Minibinder mutations against an Erysipelotrichaceae phosphoesterase

The target is a phosphoesterase from Erysipelotrichaceae.

Target sequence: MKTEKLIVCSDSHGETSGLEYLRNKYSREYRFLHCGDSVLHPYQLDIYGFVSVQGNNDYYNAYPMYRILEIGDHRIYMCHGHRDMFFGNYQMLAERAKGRQCDMAVCGHSHIYHHEVIDGVTCLNPGSIWRNRDLSEPSYMEVELEKDQIRVKRKSFLHRLK

Starting minibinder sequence: MKEKIKKLKKFAKKMKNPEAKKLLYEMISLLEKLVKAKEKNDVKKYQKLLQKFQAVGKEFFNKIYKSPEYEEGLMQVLDEAAPKAKDMYLEFHE

This is the structural model for those sequences.
Amino acid sequence: MKTEKLIVCSDSHGETSGLEYLRNKYSREYRFLHCGDSVLHPYQLDIYGFVSVQGNNDYYNAYPMYRILEIGDHRIYMCHGHRDMFFGNYQMLAERAKGRQCDMAVCGHSHIYHHEVIDGVTCLNPGSIWRNRDLSEPSYMEVELEKDQIRVKRKSFLHRLK
Amino acid sequence: MKEKIKKLKKFAKKMKNPEAKKLLYEMISLLEKLVKAKEKNDVKKYQKLLQKFQAVGKEFFNKIYKSPEYEEGLMQVLDEAAPKAKDMYLEFHE
């Protein structure tokens, strides 16, 4: 039974320390997803190994507006969320993901960590690895995918004093 | 912010669903109060108002996203008017 491993982060807003931390902490068996608003050129983000989508603060046409990712037995609708999710209401995002035959949706934008299942779609938001809107610690997700299971762990990233 | 509030009032005036209209006017009122709380540097009131704004916004979106009155432009103006994390972080570290 093969477990696919993901690191999901978002909304780093020009800061690279969190991305470097994740790159150094996790082995290459992890796939790295960034749900937008890195505010880095694609060349810069590629150095850290993240697959990304276009956020509302990213450079013009830097990344795709959404992606459909097939990882193991799961199909993931990946977007930033600024056109798909408002005020923490994930209903429309879940419907769009389901319309694409996805059982998962991942996004960012709100800077609020979220994990919810809506109509069979697992909706995930890692919060911001930079600053969360609810003033909680900067966050990201460890995700493990198995045939019939999606395991999600919230992780904290604490900026080092420099 | 005044221009965004003006746009939101135009949307609210045209809205026919009375429950959605009431929620949008409540959001507009909360935005006006948030502006005043920020001008007075009243961090506790600002945080309380923001929490209520998000809750009402969630209810408003749930009411309209399946209805014929849903407009992406309206939701974008509301999202742009909402306080951003960077602004809140800077205000709370003083």
């Amino acid at each position: 039974m093969k477990t696919e491993k993901l690191i999901v982060c978002s909304d780093s807003h020009g800061e690279t320390s969190g991305l470097e931390y994740l790159r150094n902490k996790y082995s290459r068996e992890y796939r790295f997803l960034h749900c937008g608003d890195s505010v880095l050129h694609p060349y810069q983000l590629d150095i850290y190994g993240f697959v990304s989508v276009q956020g509302n603060n990213d450079y013009y046409n830097a990344y795709p507006m959404y992606r459909i990712l097939e990882i193991g037995d799961h199909r993931i609708y990946m977007c930033h969320g600024h056109r798909d999710m408002f005020f923490g209401n994930y209903q429309m995002l879940a419907e769009r993901a389901k319309g694409r035959q996805c059982d998962m949706a991942v996004c960012g934008h709100s800077h609020i960590y979220h994990h919810e299942v809506i109509d069979g779609v697992t909706c995930l938001n890692p919060g911001s690895i930079w600053r969360n809107r609810d003033l909680s610690e900067p966050s990201y997700m460890e995700v493990e995918l198995e045939k019939d299971q999606i395991r999600v762990k919230r992780k904290s990233f604490l900026h080092r004093l420099k | 912010m005044k221009e965004k509030i003006k746009k939101l009032k135009k949307f609210a005036k045209k809205m026919k669903n009375p429950e959605a209209k009431k929620l949008l006017y409540e959001m507009i009122s909360l935005l006006e109060k948030l502006v005043k709380a920020k001008e007075k540097n009243d961090v506790k009131k600002y945080q309380k108002l923001l929490q209520k704004f998000q809750a009402v916004g969630k209810e408003f979106f749930n009411k309209i996203y399946k209805s014929p009155e849903y407009e992406e432009g309206l939701m974008q103006v509301l999202d742009e008017a909402a306080p951003k994390a960077k602004d809140m972080y800077l205000e709370f570290h003083e």

Every structure and every effect on binding here is a computed prediction, not a measurement.

Against the target, the K84N mutant is predicted to perform better than the starting design. In binder helix 4, lysine and asparagine both only graze target R133. Elsewhere, binder Q54 comes to rest on target F87, and binder Q76 on target F86. Removing a positive charge near an arginine may ease repulsion. This mutant becomes the reference, the best design so far, on which further mutations are made.

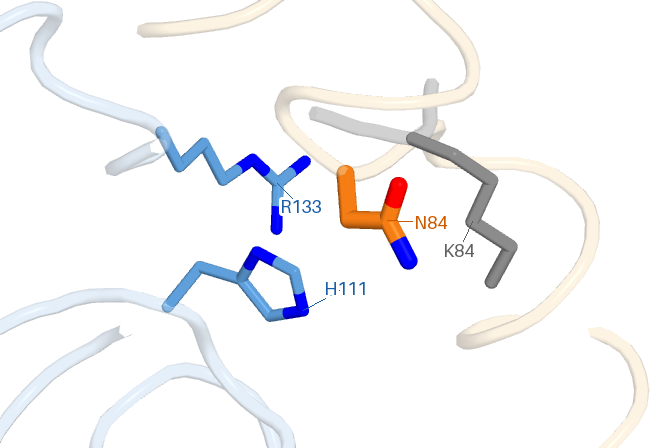
K84N beside target H111 and R133, with the old side chain in gray, the new one in orange and target residues in blue. Dashes in these pictures mark polar contacts in a single prediction; the discussion ignores those that don't recur across predictions.

With Y89F, predicted binding stays about where it was. This helix 4 ring keeps its contact with target R131 and adds target L135, while a hydrogen bond to target N89 from binder N62 gives way to a backbone one from binder K58. The tyrosine hydroxyl seems dispensable, and the reference is unchanged.

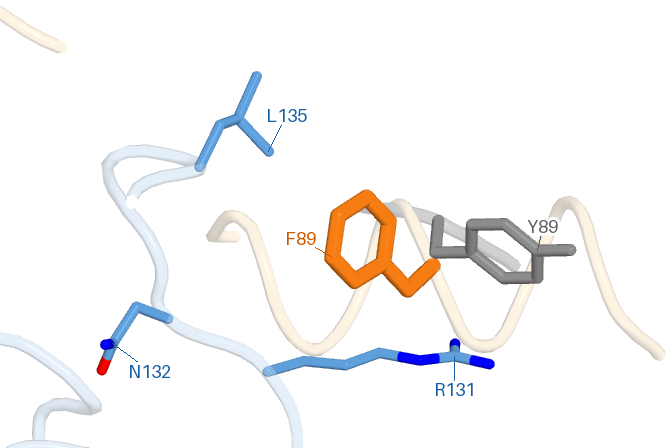
Y89F with target R131, N132 and L135.

Modelled in complex with the target, the mutant carrying Q54M and P83A appears to be a far stronger binder. In helix 3, methionine takes over glutamine's contact with target F87, plausibly giving that ring a better nonpolar partner. In helix 4, alanine only skims target R133, as proline did, but may allow a more regular helix. Binder K86 now reaches target I112 and R133, and binder D87 forms a salt bridge with that arginine, though binder E72, Q76 and A85 lose some packing. The two mutations cannot be credited separately, and both enter the reference.

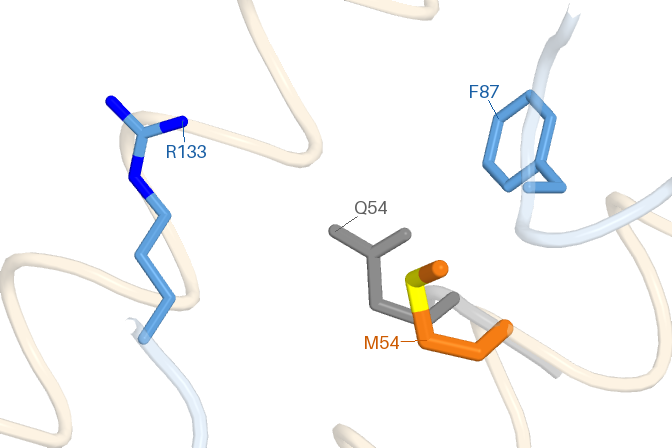
Q54M with target F87 and R133.

Once M54K and A82W are made, the binder is expected to grip the target more loosely than the reference does. The tryptophan in helix 4 lies against target F87, which alanine hardly reached, but the new lysine nearly lets go of that ring. Binder K58 shifts from target N89 to F87, binder M75 leaves target F87, and binder Y65 leaves target Q91. Losing methionine's nonpolar surface or crowding the site with tryptophan could be responsible. Neither mutation is kept.

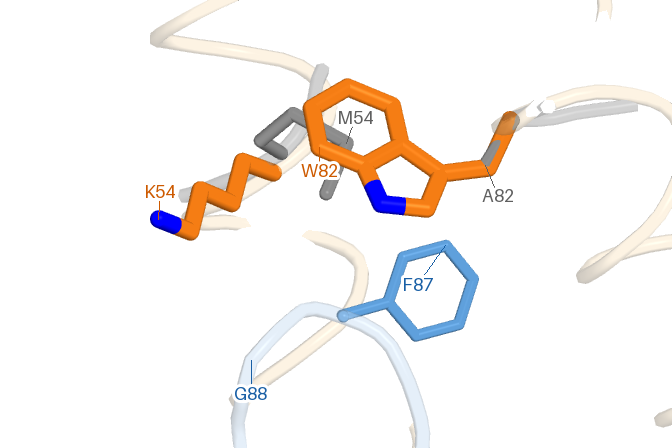
M54K and A82W with target F87 and G88.

The mutant with Y65V and D87K is predicted to perform far worse than the reference, and is dropped. In the reference, binder Y65 in helix 3 lies across target Q91, M92 and E95 and hydrogen-bonds to the glutamate, while binder D87 pairs with target R133. The mutant cannot be placed reliably, so its contacts are unknown. Valine may be too short for its patch, and lysine may be repelled by the arginine.

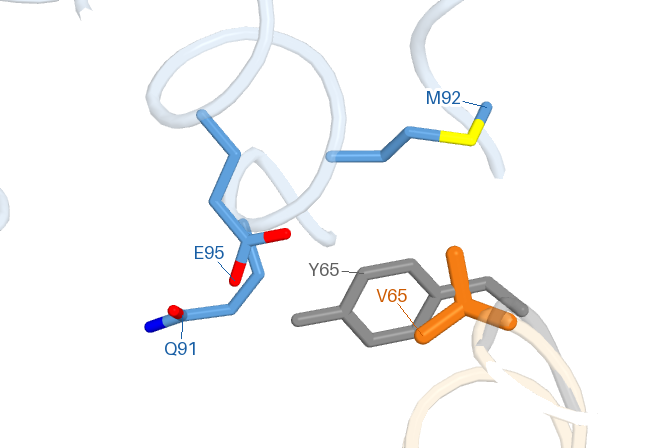
Y65V laid onto the earlier design's pose, with target Q91, M92 and E95.

When it comes to F61L with K66Y, computed binding gets far worse. Binder F61, in helix 3, touches target F86, N89 and M92, and the smaller leucine no longer reaches F86. In the following binder loop, tyrosine replaces lysine's salt bridge to target E95 with a hydrogen bond. Binder N62 also loses its hydrogen bond to target N89. Lost aromatic packing is a plausible cause, though either mutation could contribute. The reference stands.

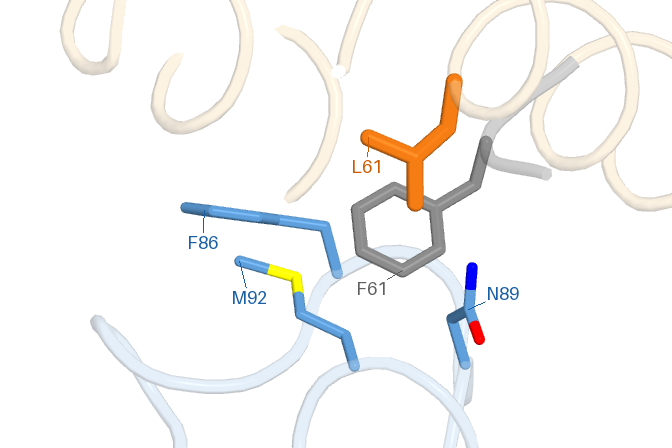
F61L with target F86, N89 and M92.

The modelled M75S mutant is seemingly a weaker binder and is set aside. Methionine in helix 4 meets target F86 and F87, whereas serine meets only F86. Binder F61 also shifts from target M92 to F87. A small polar side chain probably covers this aromatic patch less well.

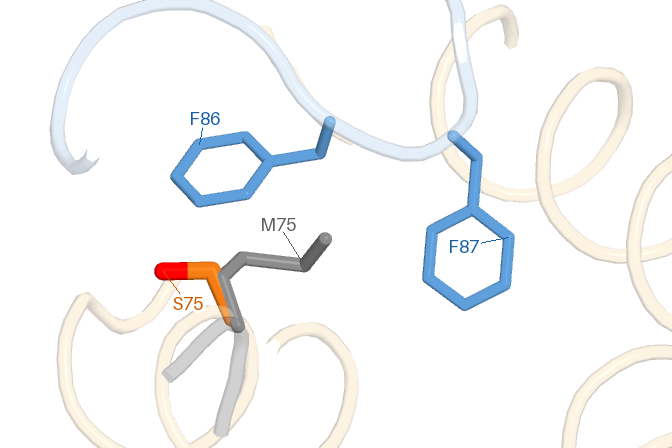
M75S with target F86 and F87.

With A82T and K86Y in place, the binder is expected to hold the target more tightly than the reference does. Both are in helix 4. Threonine, like alanine, only brushes target F87. Tyrosine keeps lysine's contact with target R133 but not I112, and a neutral ring may suit the arginine better than another positive charge. Binder K58 moves its packing from target N89 to F87 and G88, binder M75 leaves target F87, and binder D87 loses its salt bridge. The pair is carried forward, with each one's share unknown.

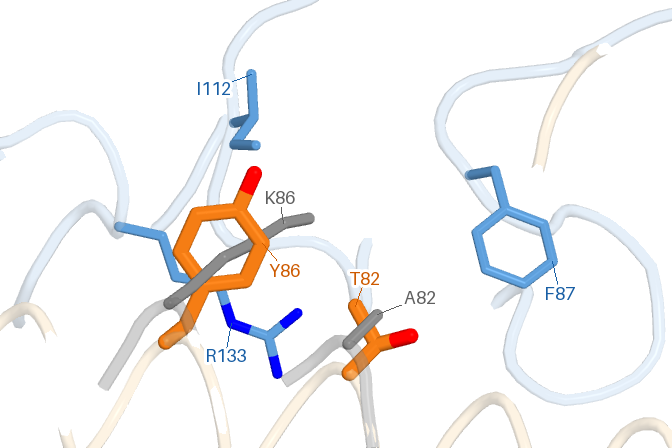
K86Y and A82T with target F87, I112 and R133.

Against the target, the form with E3R and F11Y performs on a par with the new reference in the prediction. Both positions lie in helix 1 and make no lasting target contact before or after, which probably explains the result. Neither mutation is adopted.

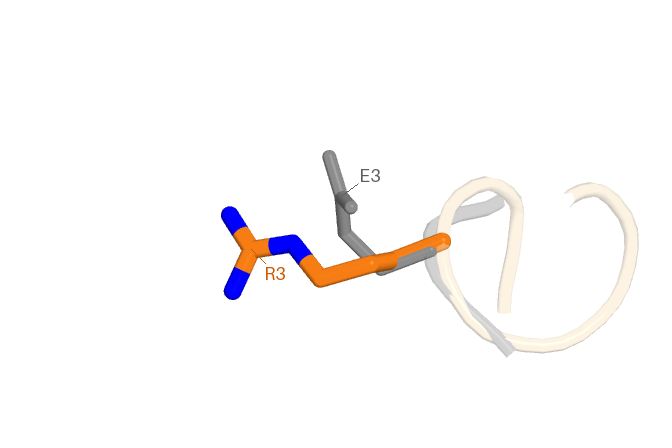
E3R, with no target residue near enough to draw.

For F53Y with Y65M, predicted binding holds roughly steady. Either ring at binder position 53, in helix 3, sits against target F87. Methionine at position 65 retains target Q91 and M92 but gives up both packing and hydrogen bonding with E95. Reaching the first two may therefore matter more than the hydrogen bond. The reference stays as it is.

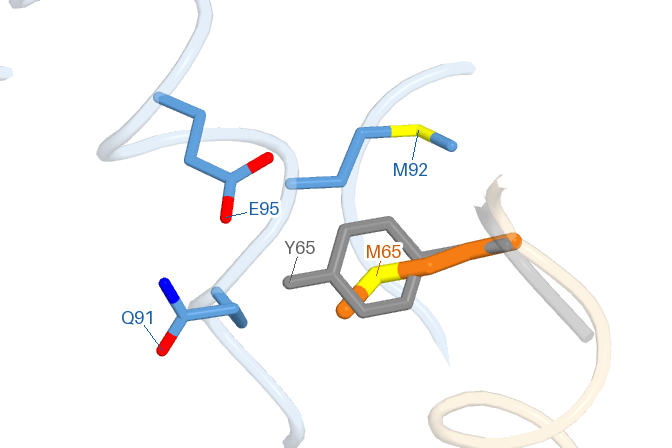
Y65M with target Q91, M92 and E95.

Y89F, modelled now on the current reference, seems no different as a binder. Tyrosine and phenylalanine both rest on target L135, again suggesting that the hydroxyl adds little. The tyrosine remains.

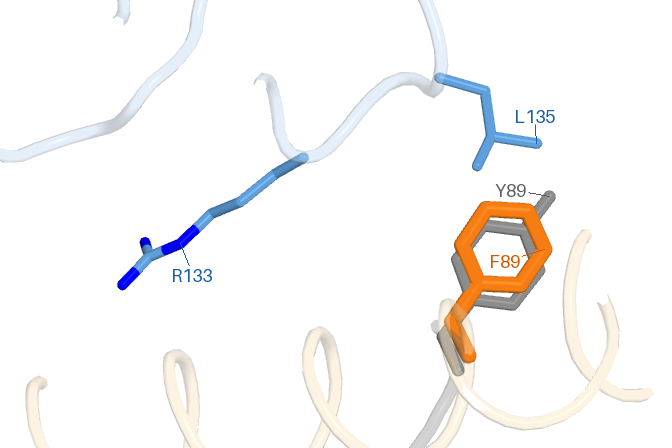
Y89F with target R133 and L135.

Once F11Y and F53Y are made, the predicted grip is about as tight as that of the reference. Binder position 11 still has no stable target contact, and position 53 still meets target F87. The added hydroxyls appear tolerated, but are not carried forward.

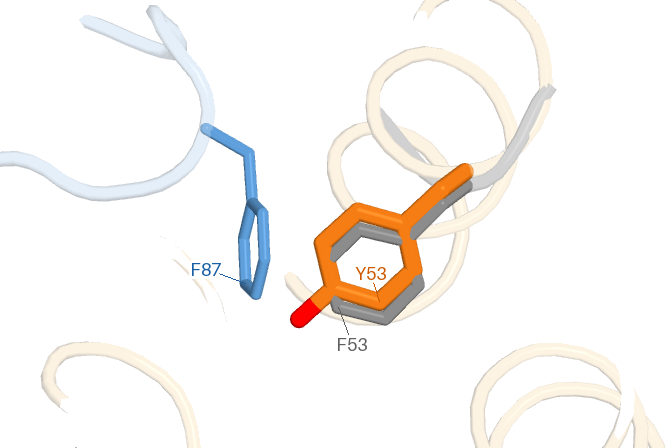
F53Y with target F87.

The mutant combining E59K and K66H is computed to perform about as well as the reference, which is retained. Position 59 in helix 3 has no consistent target partner with either charge. Histidine at binder position 66 trades the salt bridge to target E95 for a hydrogen bond, apparently an adequate substitute.

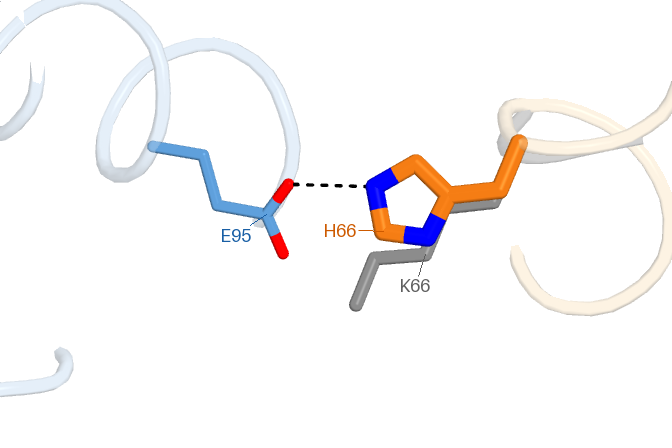
K66H with target E95.

As for Y65F with M75P, predicted binding falls sharply. Phenylalanine keeps the packing against target Q91, M92 and E95 but cannot make tyrosine's hydrogen bond. Proline still touches target F86, while binder D79 loses that contact. Since the mutant containing Y65M shed the same hydrogen bond without evident cost, the likelier cause is proline distorting helix 4, although it is not tested alone. Both mutations are discarded.

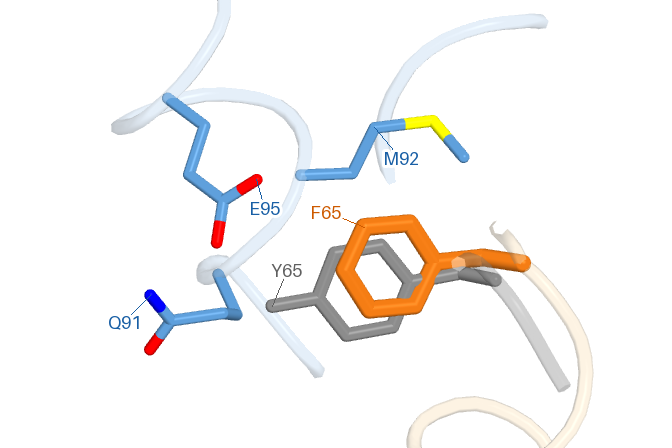
Y65F with target Q91, M92 and E95.

Modelled on its own, K66H seems to leave binding about the same, and is not adopted. A hydrogen bond again replaces the salt bridge to target E95. That points toward F61L as the costly partner of K66Y earlier, though tyrosine is bulkier than histidine and could carry its own penalty.

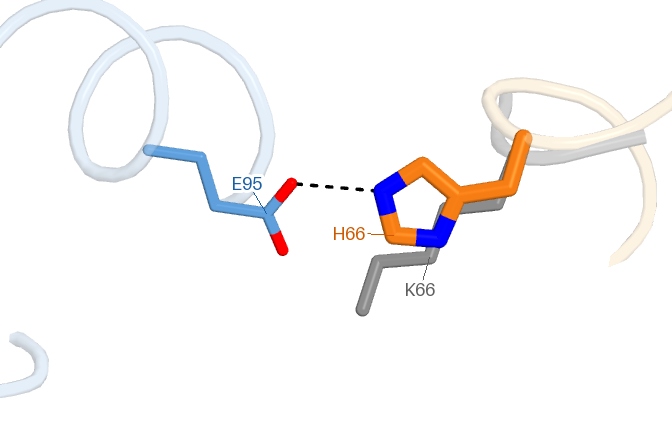
K66H beside target E95.

After L78I and Y86R, the binder is expected to grip far more loosely than the reference does. Isoleucine in helix 4 touches target F87 just as leucine did. Arginine keeps target R133 and adds I112, and binder D87 regains its salt bridge, while binder K58 loses target G88 and binder Y89 loses target L135. These contacts do not readily explain so large a drop. A positive charge beside target R133, or a beta-branched residue in the helix, may be to blame. Neither mutation is kept.

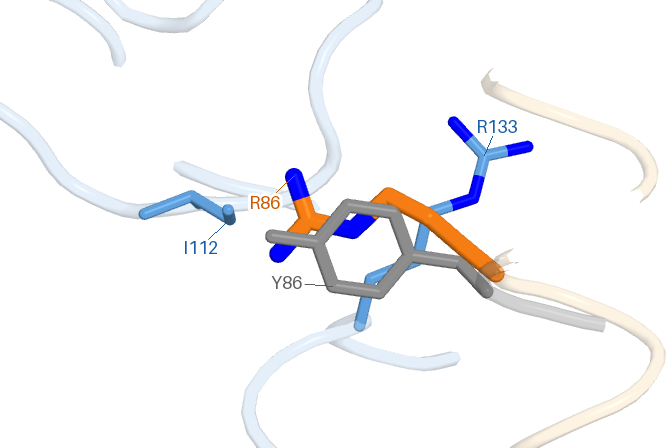
Y86R with target I112 and R133.

Against the target, F61R is predicted to perform far worse than the reference. Arginine stays against target N89 and hydrogen-bonds to the backbone of target F87, but loses phenylalanine's packing with target F86 and M92. Binder Y65 also loses packing with target Q91 and E95. This single mutation suggests that a new polar bond cannot make up for the ring's nonpolar fit. Binder F61 stays.

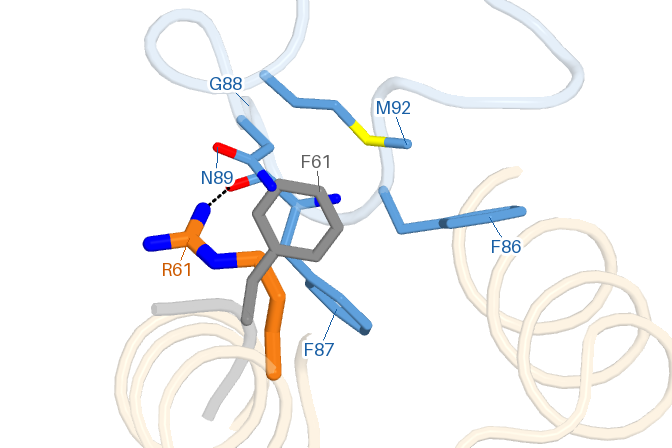
F61R with target F86, F87, G88, N89 and M92.

With M54H and K58F, computed binding is essentially unmoved. In helix 3, histidine maintains methionine's contact with target F87. Phenylalanine lies against target G88 and N89, where lysine lay against F87 and G88, and the backbone hydrogen bond to target N89 survives. Both positions seem to allow some variety, and the reference is not replaced.

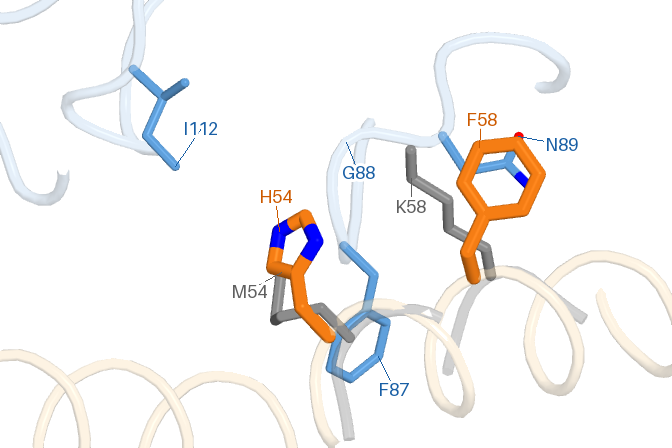
K58F and M54H with target F87, G88, N89 and I112.

The best design overall carries Q54M, A82T, P83A, K84N and K86Y. It is predicted to bind far better than the starting design, and its interface is modelled with confidence.

Final sequence: MKEKIKKLKKFAKKMKNPEAKKLLYEMISLLEKLVKAKEKNDVKKYQKLLQKFMAVGKEFFNKIYKSPEYEEGLMQVLDEATANAYDMYLEFHE

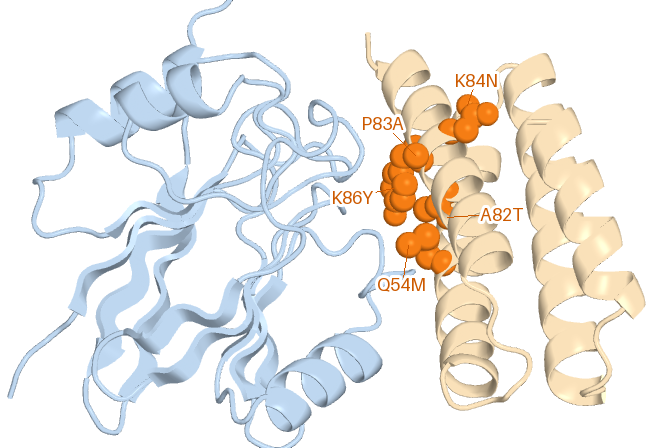
The final complex, with the target in pale blue, the binder in pale orange and side chains that differ from the start as orange spheres.

The predictions favor a binder that surrounds the target's loop residues F86 and F87 with largely nonpolar side chains. Binder F61 and M75 cover target F86 and have the clearest support from single mutations, which argue for an aromatic ring at 61 and a sizeable nonpolar residue at 75. Binder M27, F53, M54, K58 and L78 gather around target F87. Tyrosine at 53 is tolerated, as is histidine at 54 together with phenylalanine at 58.

On the target helix bearing Q91, M92 and E95, the predictions favor a long side chain at binder position 65, such as tyrosine or methionine, and accept lysine or histidine at 66. Near target R133, they favor neutral residues at binder positions 84 and 86, although only the change at 84 is tested alone. Either tyrosine or phenylalanine at binder position 89 serves against target L135.

The predictions argue against arginine at binder position 61 and serine at 75. With less certainty, because these come in pairs, they also disfavor leucine at 61, valine at 65, proline at 75, lysine at 54 with tryptophan at 82, and positive charge at 86 or 87 beside the target's R133.